# Mutating a minibinder against a HigB family toxin

The target is a type II toxin-antitoxin system HigB family toxin from Verrucomicrobiota.

Target sequence: MRIITRKFLEAAKRTHAKARAPLDHWFRITRAAQWRDFNQTRKTFAHADQVTAKSGRIVTVFNITNDFRLITAIHYNRQEVFTMRFLTHAEYSKNTWIASL

Starting binder sequence: SEEFEFEDEEDEGDNSNYAKQYLEDLIMMLEQLLSFVKSKKLKKKVRKLKRSLEKNKNLSQKELRRYFRAIMRLEKEIDEEEKREEAEAALLNQ

Predicted complex (target, then binder):
């Protein structure tokens, strides 16, 4: 998959030092992956979750440890993964991010 | 029944919902880049590209792919400028 963008991930790693190694792992695995649908995404990351925002927008949420959530939009037909939000578990649980999508 | 053309399936899968979501993702990506970029010159480039996308919300698949490539080039340009500025700062502190 092509990851859009690495700049976003670099900023997340600078803000959250504990997320550096887990995000590098996620990036390496995802860059090498060729997911054709969400079922294949979940075979790679068993805890991945697909969420439909109120706008109808579909996002895929990855656990980056128990402490962080990476919100993405995946376009399987283009083999592209857009990094949209990087949240602490507390921020994710508030659900305010769903309204901003 | 000969050969399969991926672009034709993308056009079918690009009914208004998919094209709208991809366009919105590109706009959001530019908003993210705007928050990261420090250079006044590159901020102007990001804003110009974002306004261009917002003006033409009914873009074709080929046009959306062209914008995607432009955004990726712009991100690379931002990263290269940041690295150059870091290297200059390091030299000045020696």
């Amino acid at each position: 998959m092509r990851i859009i963008t690495r700049k976003f991930l670099e900023a997340a790693k600078r803000t959250h030092a504990k997320a550096r190694a887990p995000l590098d792992h996620w990036f390496r695995i995802t860059r090498a992956a060729q997911w054709r649908d969400f079922n294949q995404t979940r075979k790679t990351f068993a805890h991945a979750d697909q969420v439909t925002a109120k706008s109808g927008r579909i996002v895929t949420v990855f656990n980056i440890t128990n402490d962080f959530r990476l919100i993405t939009a995946i376009h399987y037909n283009r083999q592209e993964v857009f990094t949209m939000r990087f949240l602490t578990h507390a921020e994710y649980s508030k659900n305010t991010w769903i309204a901003s999508l | 029944s000969e050969e399969f053309e991926f672009e034709d399936e993308e056009d079918e899968g690009d009914n208004s919902n998919y094209a709208k979501q991809y366009l919105e993702d590109l706009i959001m990506m530019l908003e993210q880049l705007l928050s990261f970029v420090k250079s006044k010159k590159l901020k102007k480039k990001v804003r110009k590209l974002k306004r261009s996308l917002e003006k033409n919300k009914n873009l074709s698949q080929k046009e959306l792919r062209r914008y995607f490539r432009a955004i990726m080039r712009l991100e690379k340009e931002i990263d290269e400028e940041e690295k150059r500025e870091e290297a200059e700062a390091a030299l000045l502190n020696q």

All structures and effects on binding described here come from computation rather than experiment.

## Round 1: Met28 to Ala, Met29 to Tyr, Phe68 to Leu

These binder mutations are together predicted to strengthen binding, and they become part of the working design. In the first helix, Tyr29 covers target Ile4, Thr5 and Phe82 as methionine did, while Ala28 only grazes target Met84. In the third helix, Leu68 keeps target Ile4 but gives up Arg2 and Glu80. Binder Tyr18 gains a hydrogen bond to target Asn77. The rigid tyrosine ring may suit its largely nonpolar patch, although no mutation can be credited alone.

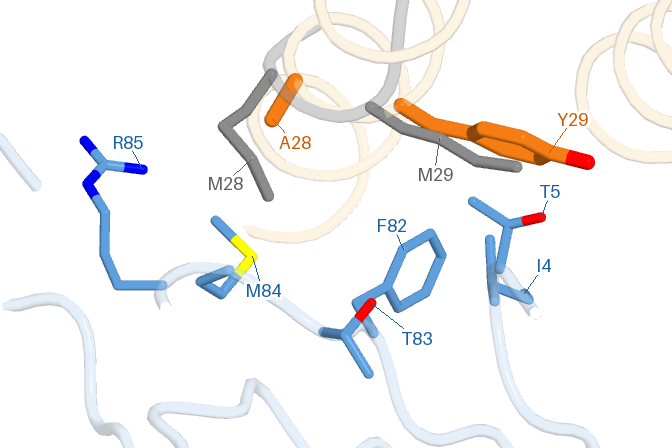
Met29 to Tyr and Met28 to Ala near target Ile4, Thr5, Phe82 and Met84, with old side chains gray, new ones orange and target residues blue. Here and below, any dashes link polar atoms that lie close in one sampled model; some don't hold up in repeat predictions, and the text doesn't count them.

## Round 2: Ala28 to Pro, Phe36 to Tyr

The variant is predicted to bind far worse and is dropped. It has no reliable placement on the target, so its contacts cannot be read. Proline may disrupt the first helix, and the added hydroxyl may fit poorly where Phe36 lies against target Lys7, Phe8 and Ala11.

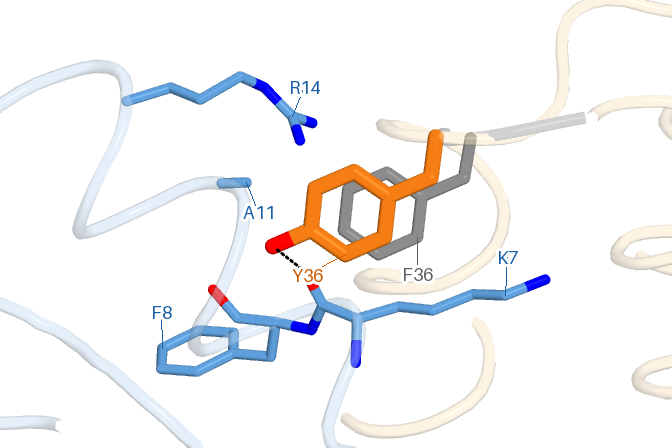
Phe36 to Tyr beside target Lys7, Phe8, Ala11 and Arg14.

## Round 3: Leu26 to Met, Ile78 to Val

This pair falls far behind in the prediction, leaving the working design unchanged. Binder Leu26 rests on target Phe82, and binder Ile78 just brushes target Lys7. The variant's binding position is uncertain, and these modest contacts do not explain so large a loss from conservative substitutions.

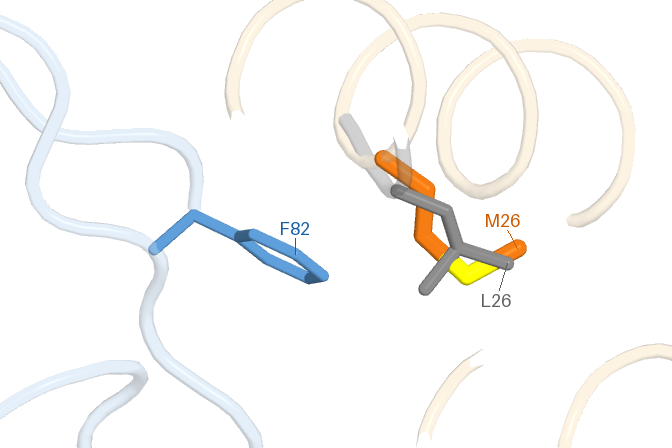
Leu26 to Met beside target Phe82.

## Round 4: Asn17 to Pro, Met72 to Lys

The prediction puts this variant ahead, and both mutations are kept. Binder position 17 has no persistent target contact before or after, and Lys72 loses the methionine's packing on target Arg2. The binder shifts: its Gln21 gains a hydrogen bond to the backbone of target Ile58 and meets His75, while its Tyr18 leaves target Asn77. Binder Arg65 also moves away from the like charge of target Arg78. The benefit may come from this repositioning.

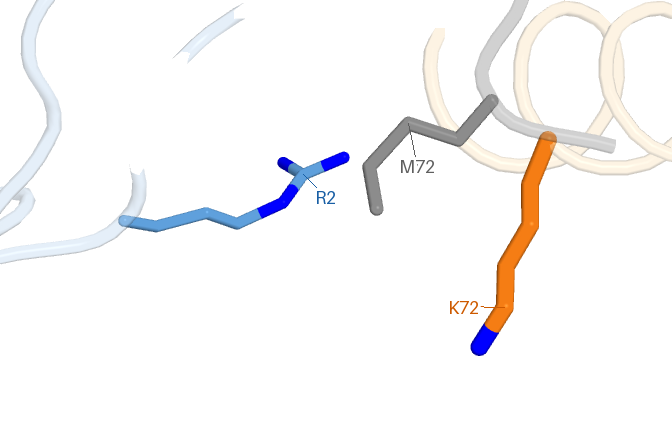
Met72 to Lys near target Arg2.

## Round 5: Glu24 to Ile, Asp25 to Glu, Phe36 to Ile

These mutations are predicted to destabilize the complex greatly and are not retained. Ile24 still touches target Arg57 but cannot form the glutamate's salt bridge. The longer Glu25 keeps its own bridge to Arg57 and reaches target Ala73 and Met84, yet loses the hydrogen bond to His75. Ile36 stays on target Lys7 but leaves Phe8. The extra reach at position 25 apparently does not offset these losses.

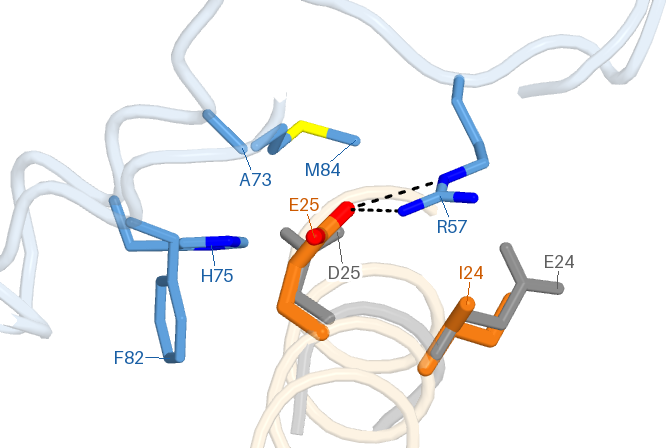
Asp25 to Glu and Glu24 to Ile near target Arg57, His75 and Phe82.

## Round 6: Gln21 to Asp, Asp25 to Ser, Val46 to Ala

This combination is predicted to bind better and becomes the working design. Asp21 gives up the glutamine's hydrogen bond to target Ile58, forming instead a salt bridge and a backbone hydrogen bond with target Arg57. Ser25 loses the aspartate's salt bridge but hydrogen bonds to both Arg57 and His75 on the target, while still touching Phe82. Position 46, in the second helix, stays clear of the target.

As the binder shifts, its Glu24 loses the bridge to Arg57, its Ala28 settles on target Met84, and its Gln61 hydrogen bonds to target Arg78. A plausible reading is that Asp21 takes over the charge pairing, letting a smaller polar residue fit at position 25.

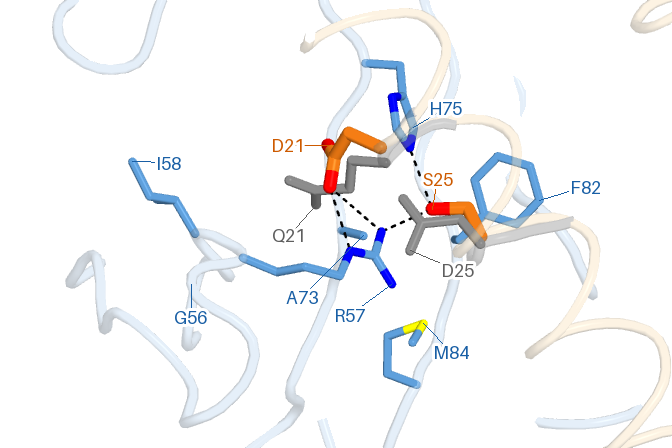
Asp25 to Ser and Gln21 to Asp near target Arg57, Ile58, His75 and Phe82.

## Round 7: Asp21 to Tyr, Gln32 to Ile

Binding is predicted to weaken sharply, so the pair is set aside. Tyr21 spreads over target Arg57, Ile58, Ala73 and His75 and hydrogen bonds to the backbone of Ile58 and Ile74, but lacks the aspartate's salt bridge. Ile32 keeps target Phe8 while losing the glutamine's hydrogen bond to the Thr83 backbone. Binder Ser25 also loses its bond to Arg57. Although binder Glu24 pairs with Arg57 again, the original polar contacts seem to be worth more.

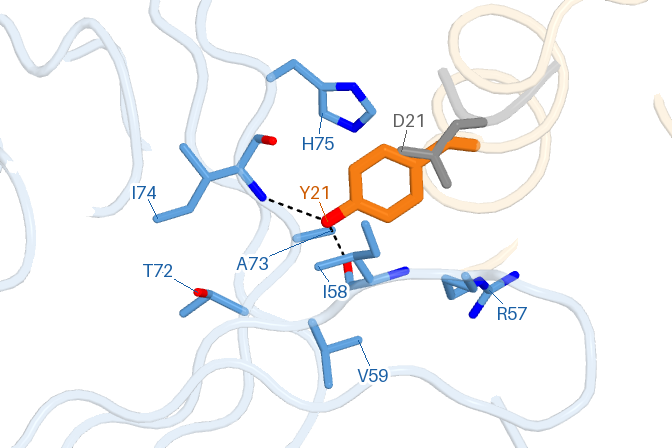
Asp21 to Tyr near target Arg57, Ile58, Ala73, Ile74 and His75.

## Round 8: Tyr22 to Gly, Ser25 to Met, Gln61 to Trp

The variant comes out far behind in the prediction and is discarded. Its arrangement on the target is unresolved, so only the earlier contacts offer clues. Glycine removes a side chain that lies across target His75, Arg78, Glu80 and Phe82 and hydrogen bonds to Glu80. Methionine cannot reproduce the serine's hydrogen bonds, and tryptophan replaces a hydrogen-bond partner of target Arg78.

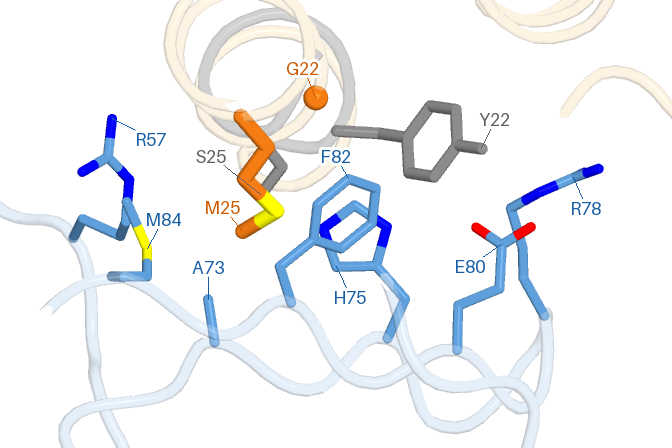
Ser25 to Met and Tyr22 to Gly near target Arg57, His75, Glu80 and Phe82.

## Round 9: Ser25 to Phe, Leu68 to Met, Lys72 to Arg

Much worse binding is predicted, and the working design stands. Phe25 touches target Ile4, His75 and Phe82 but forfeits the hydrogen bonds to Arg57 and His75. Nearby, binder Asp21 loses His75 and binder Tyr22 loses Phe82, which suggests that the ring displaces its neighbors. Met68 contacts target Ile4 as leucine did. Arg72 lies against target Arg2, preserving a like-charge pairing that Lys72 has in the working design.

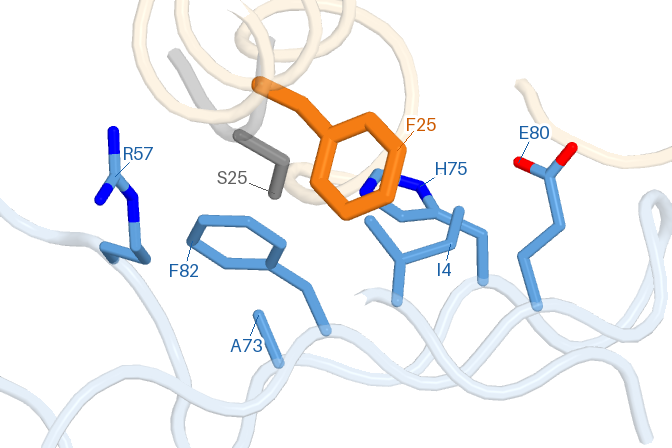
Ser25 to Phe near target Ile4, Arg57, His75 and Phe82.

## Round 10: Asp21 to Asn, Gln32 to Leu

The pair is predicted to weaken binding and is not carried forward. Neutral Asn21 loses the salt bridge and backbone hydrogen bond to target Arg57, and only skims that residue and His75. Leu32 retains target Phe8 but cannot hydrogen bond to Thr83. Both substitutions roughly preserve size, pointing to lost polar interactions as the cause, though their shares are unknown.

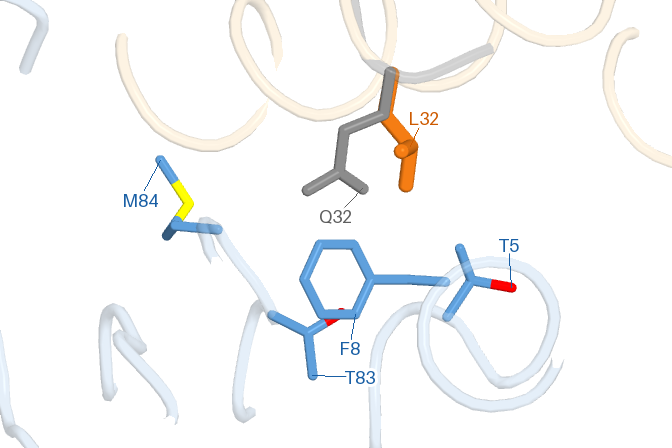
Gln32 to Leu near target Thr5, Phe8, Thr83 and Met84.

## Round 11: Leu64 to Glu, Leu68 to Asn

This variant is predicted to bind worse and is dropped. Glu64 forms a salt bridge with target Arg78, which leucine hardly reached, but binder Gln61 loses its hydrogen bond to that arginine. Polar Asn68 no longer packs against target Ile4, and binder Glu75 detaches from target Thr5. The new charge pair probably gains less than the third helix loses elsewhere.

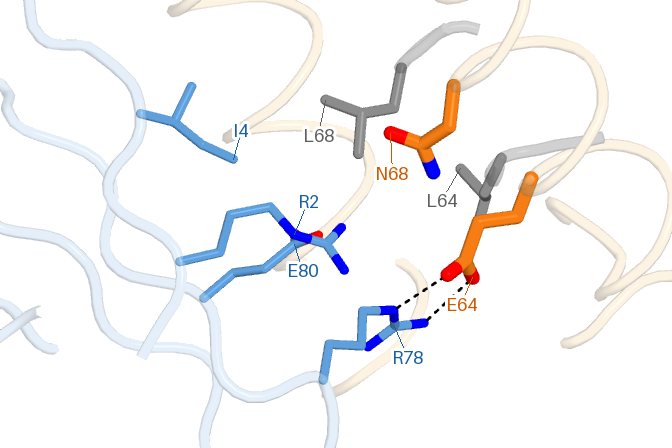
Leu64 to Glu and Leu68 to Asn near target Ile4, Arg78 and Glu80.

## Round 12: Tyr29 to Ile, Leu64 to Arg, Lys72 to Met

Together these are predicted to destabilize the complex, and none is kept. Ile29 holds target Ile4 and Phe82 but no longer reaches Thr5. Arg64 places a positive charge beside target Arg78, which loses its bond to binder Gln61. Met72 removes the like charge near target Arg2 and packs on Ile4, but any benefit seems outweighed by the other changes.

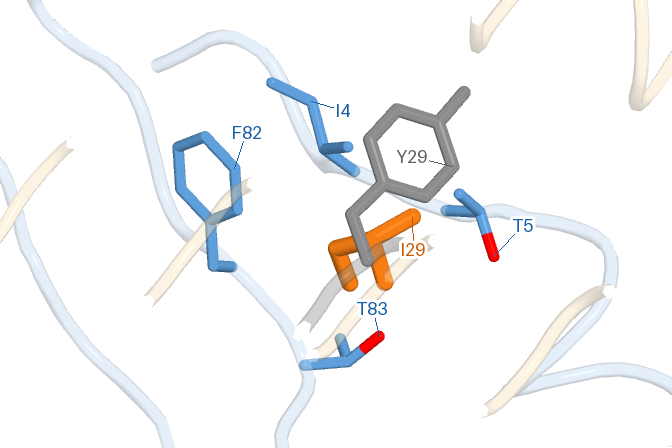
Tyr29 to Ile near target Ile4, Thr5 and Phe82.

## Round 13: Tyr22 to Trp, Leu68 to Phe

The prediction places this pair far behind, so the working design stays. Trp22 still hydrogen bonds to target Glu80 but no longer packs against it. Phe68 regains its starting contacts with target Arg2 and Glu80 alongside Ile4. Meanwhile, binder Asp21 leaves target His75, and binder Glu75 loses its hydrogen bond to target Thr5. The larger rings may push both helices out of their close fit.

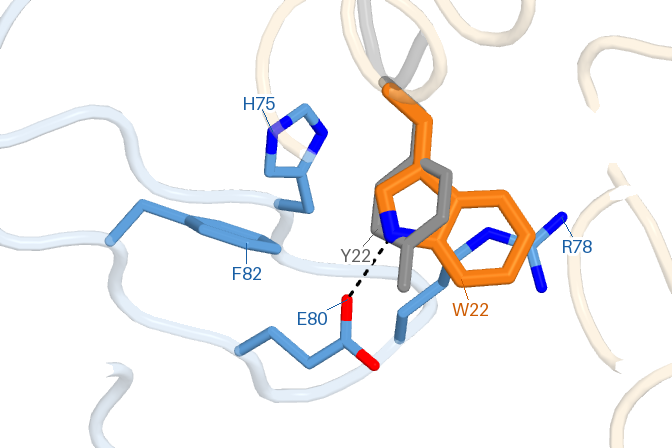
Tyr22 to Trp near target His75, Arg78, Glu80 and Phe82.

## Round 14: Ser25 to Lys, Gln32 to Leu, Leu33 to Ala

These mutations are predicted to weaken binding severely and are discarded. No dependable model of the complex emerges. Lysine would bring bulk and positive charge to where serine bonds with target Arg57 and His75, and Leu32 again cannot bond to target Thr83. Leu33 has only marginal contact with target Lys7, though it may support the binder's fold.

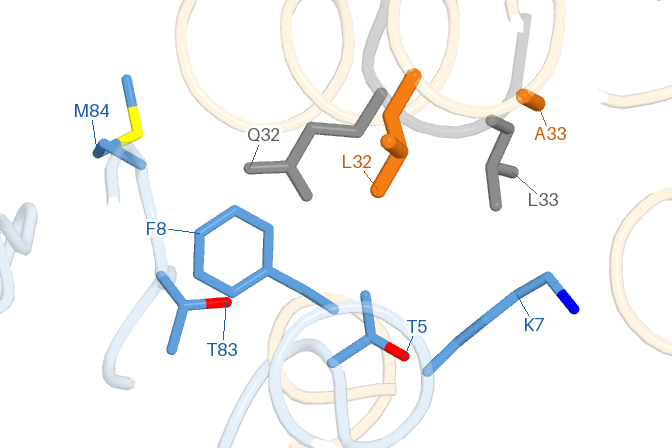
Gln32 to Leu and Leu33 to Ala, overlaid on the working design's pose, near target Lys7, Phe8 and Thr83.

## Round 15: Leu26 to Gln, Tyr29 to Trp, Glu75 to Asn

The variant is predicted to bind much worse, and the working design is retained. With its placement too uncertain to interpret, any explanation is tentative. Gln26 puts a polar group where leucine meets target Phe82, and Trp29 may be too large for the patch at target Ile4, Thr5 and Phe82. The shorter Asn75 may miss the glutamate's contacts with target Thr5 and Lys7.

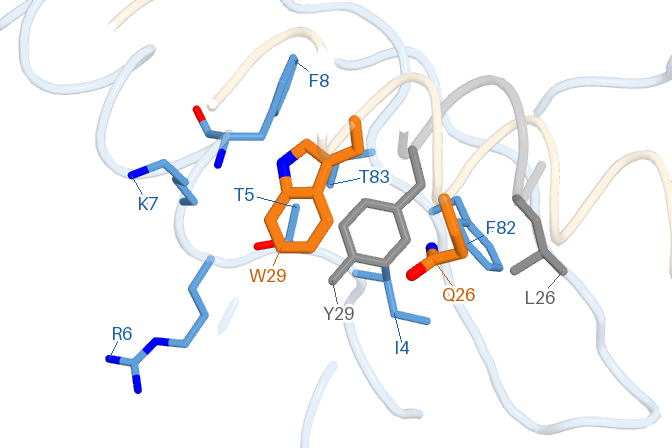
Tyr29 to Trp and Leu26 to Gln, overlaid on the working design's pose, near target Ile4, Thr5 and Phe82.

## Round 16: Tyr22 to Trp, Leu64 to Tyr

This pair comes out behind in the prediction and is not adopted. Trp22 keeps target His75 and Arg78 but loses Glu80 and Phe82. Tyr64 goes beyond the leucine's slight contact, packing on Arg78 and Glu80 and hydrogen bonding to the latter. However, binder Asp21 and Ser25 lose packing on target His75, and binder Leu26 leaves target Phe82. As in round 13, tryptophan may unsettle the first helix.

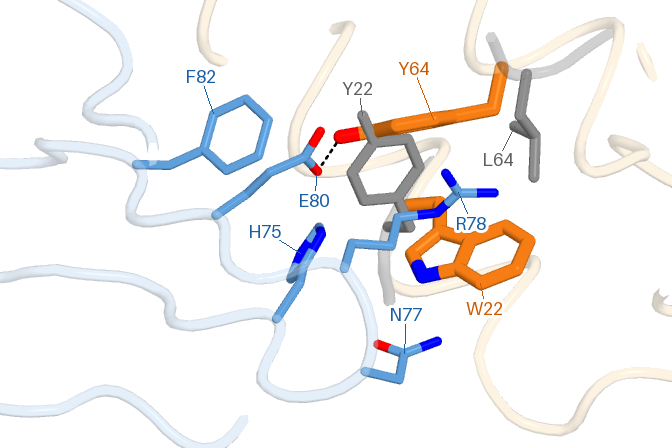
Tyr22 to Trp and Leu64 to Tyr near target His75, Arg78, Glu80 and Phe82.

## The resulting design and the target's preferences

The best design is that of round 6, which includes the mutations from rounds 1 and 4. It is predicted to bind far better than the starting binder, with a confidently modelled interface.

Final binder sequence: SEEFEFEDEEDEGDNSPYAKDYLESLIAYLEQLLSFVKSKKLKKKARKLKRSLEKNKNLSQKELRRYLRAIKRLEKEIDEEEKREEAEAALLNQ

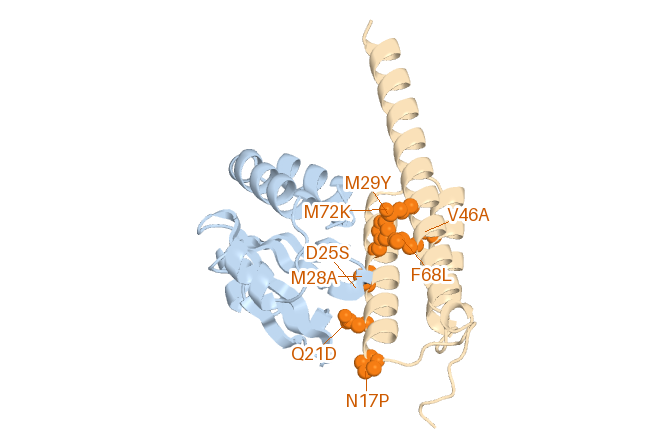
The final complex, with the target pale blue, the binder pale orange and side chains that differ from the start as orange spheres.

Because the mutations came in groups, preferences at single positions are inferences. The predictions favor a first helix that meets target Arg57 and His75 with short polar side chains: an acidic Asp21 and a small, hydrogen-bonding Ser25. They favor tyrosine at position 22, against target His75 and bonded to Glu80, and at position 29, over target Ile4, Thr5 and Phe82. Leu26 and Phe36 add nonpolar packing, while Gln32 both touches target Phe8 and bonds to the Thr83 backbone.

On the third helix, the favored arrangement has a medium-sized nonpolar Leu68 on target Ile4, Gln61 bonded to target Arg78, and Glu75 bonded to target Thr5. Binder Asp79 and Glu82 complement target Lys7 with salt bridges.

The predictions argue against residues larger than aspartate at binder position 25, tryptophan at 22 or 29, and proline at 28 within the helix. They also disfavor removing the charge at 21 or the amide at 32. Extra contacts from a larger side chain do not appear to help when they cost the existing hydrogen bonds and neighboring packing.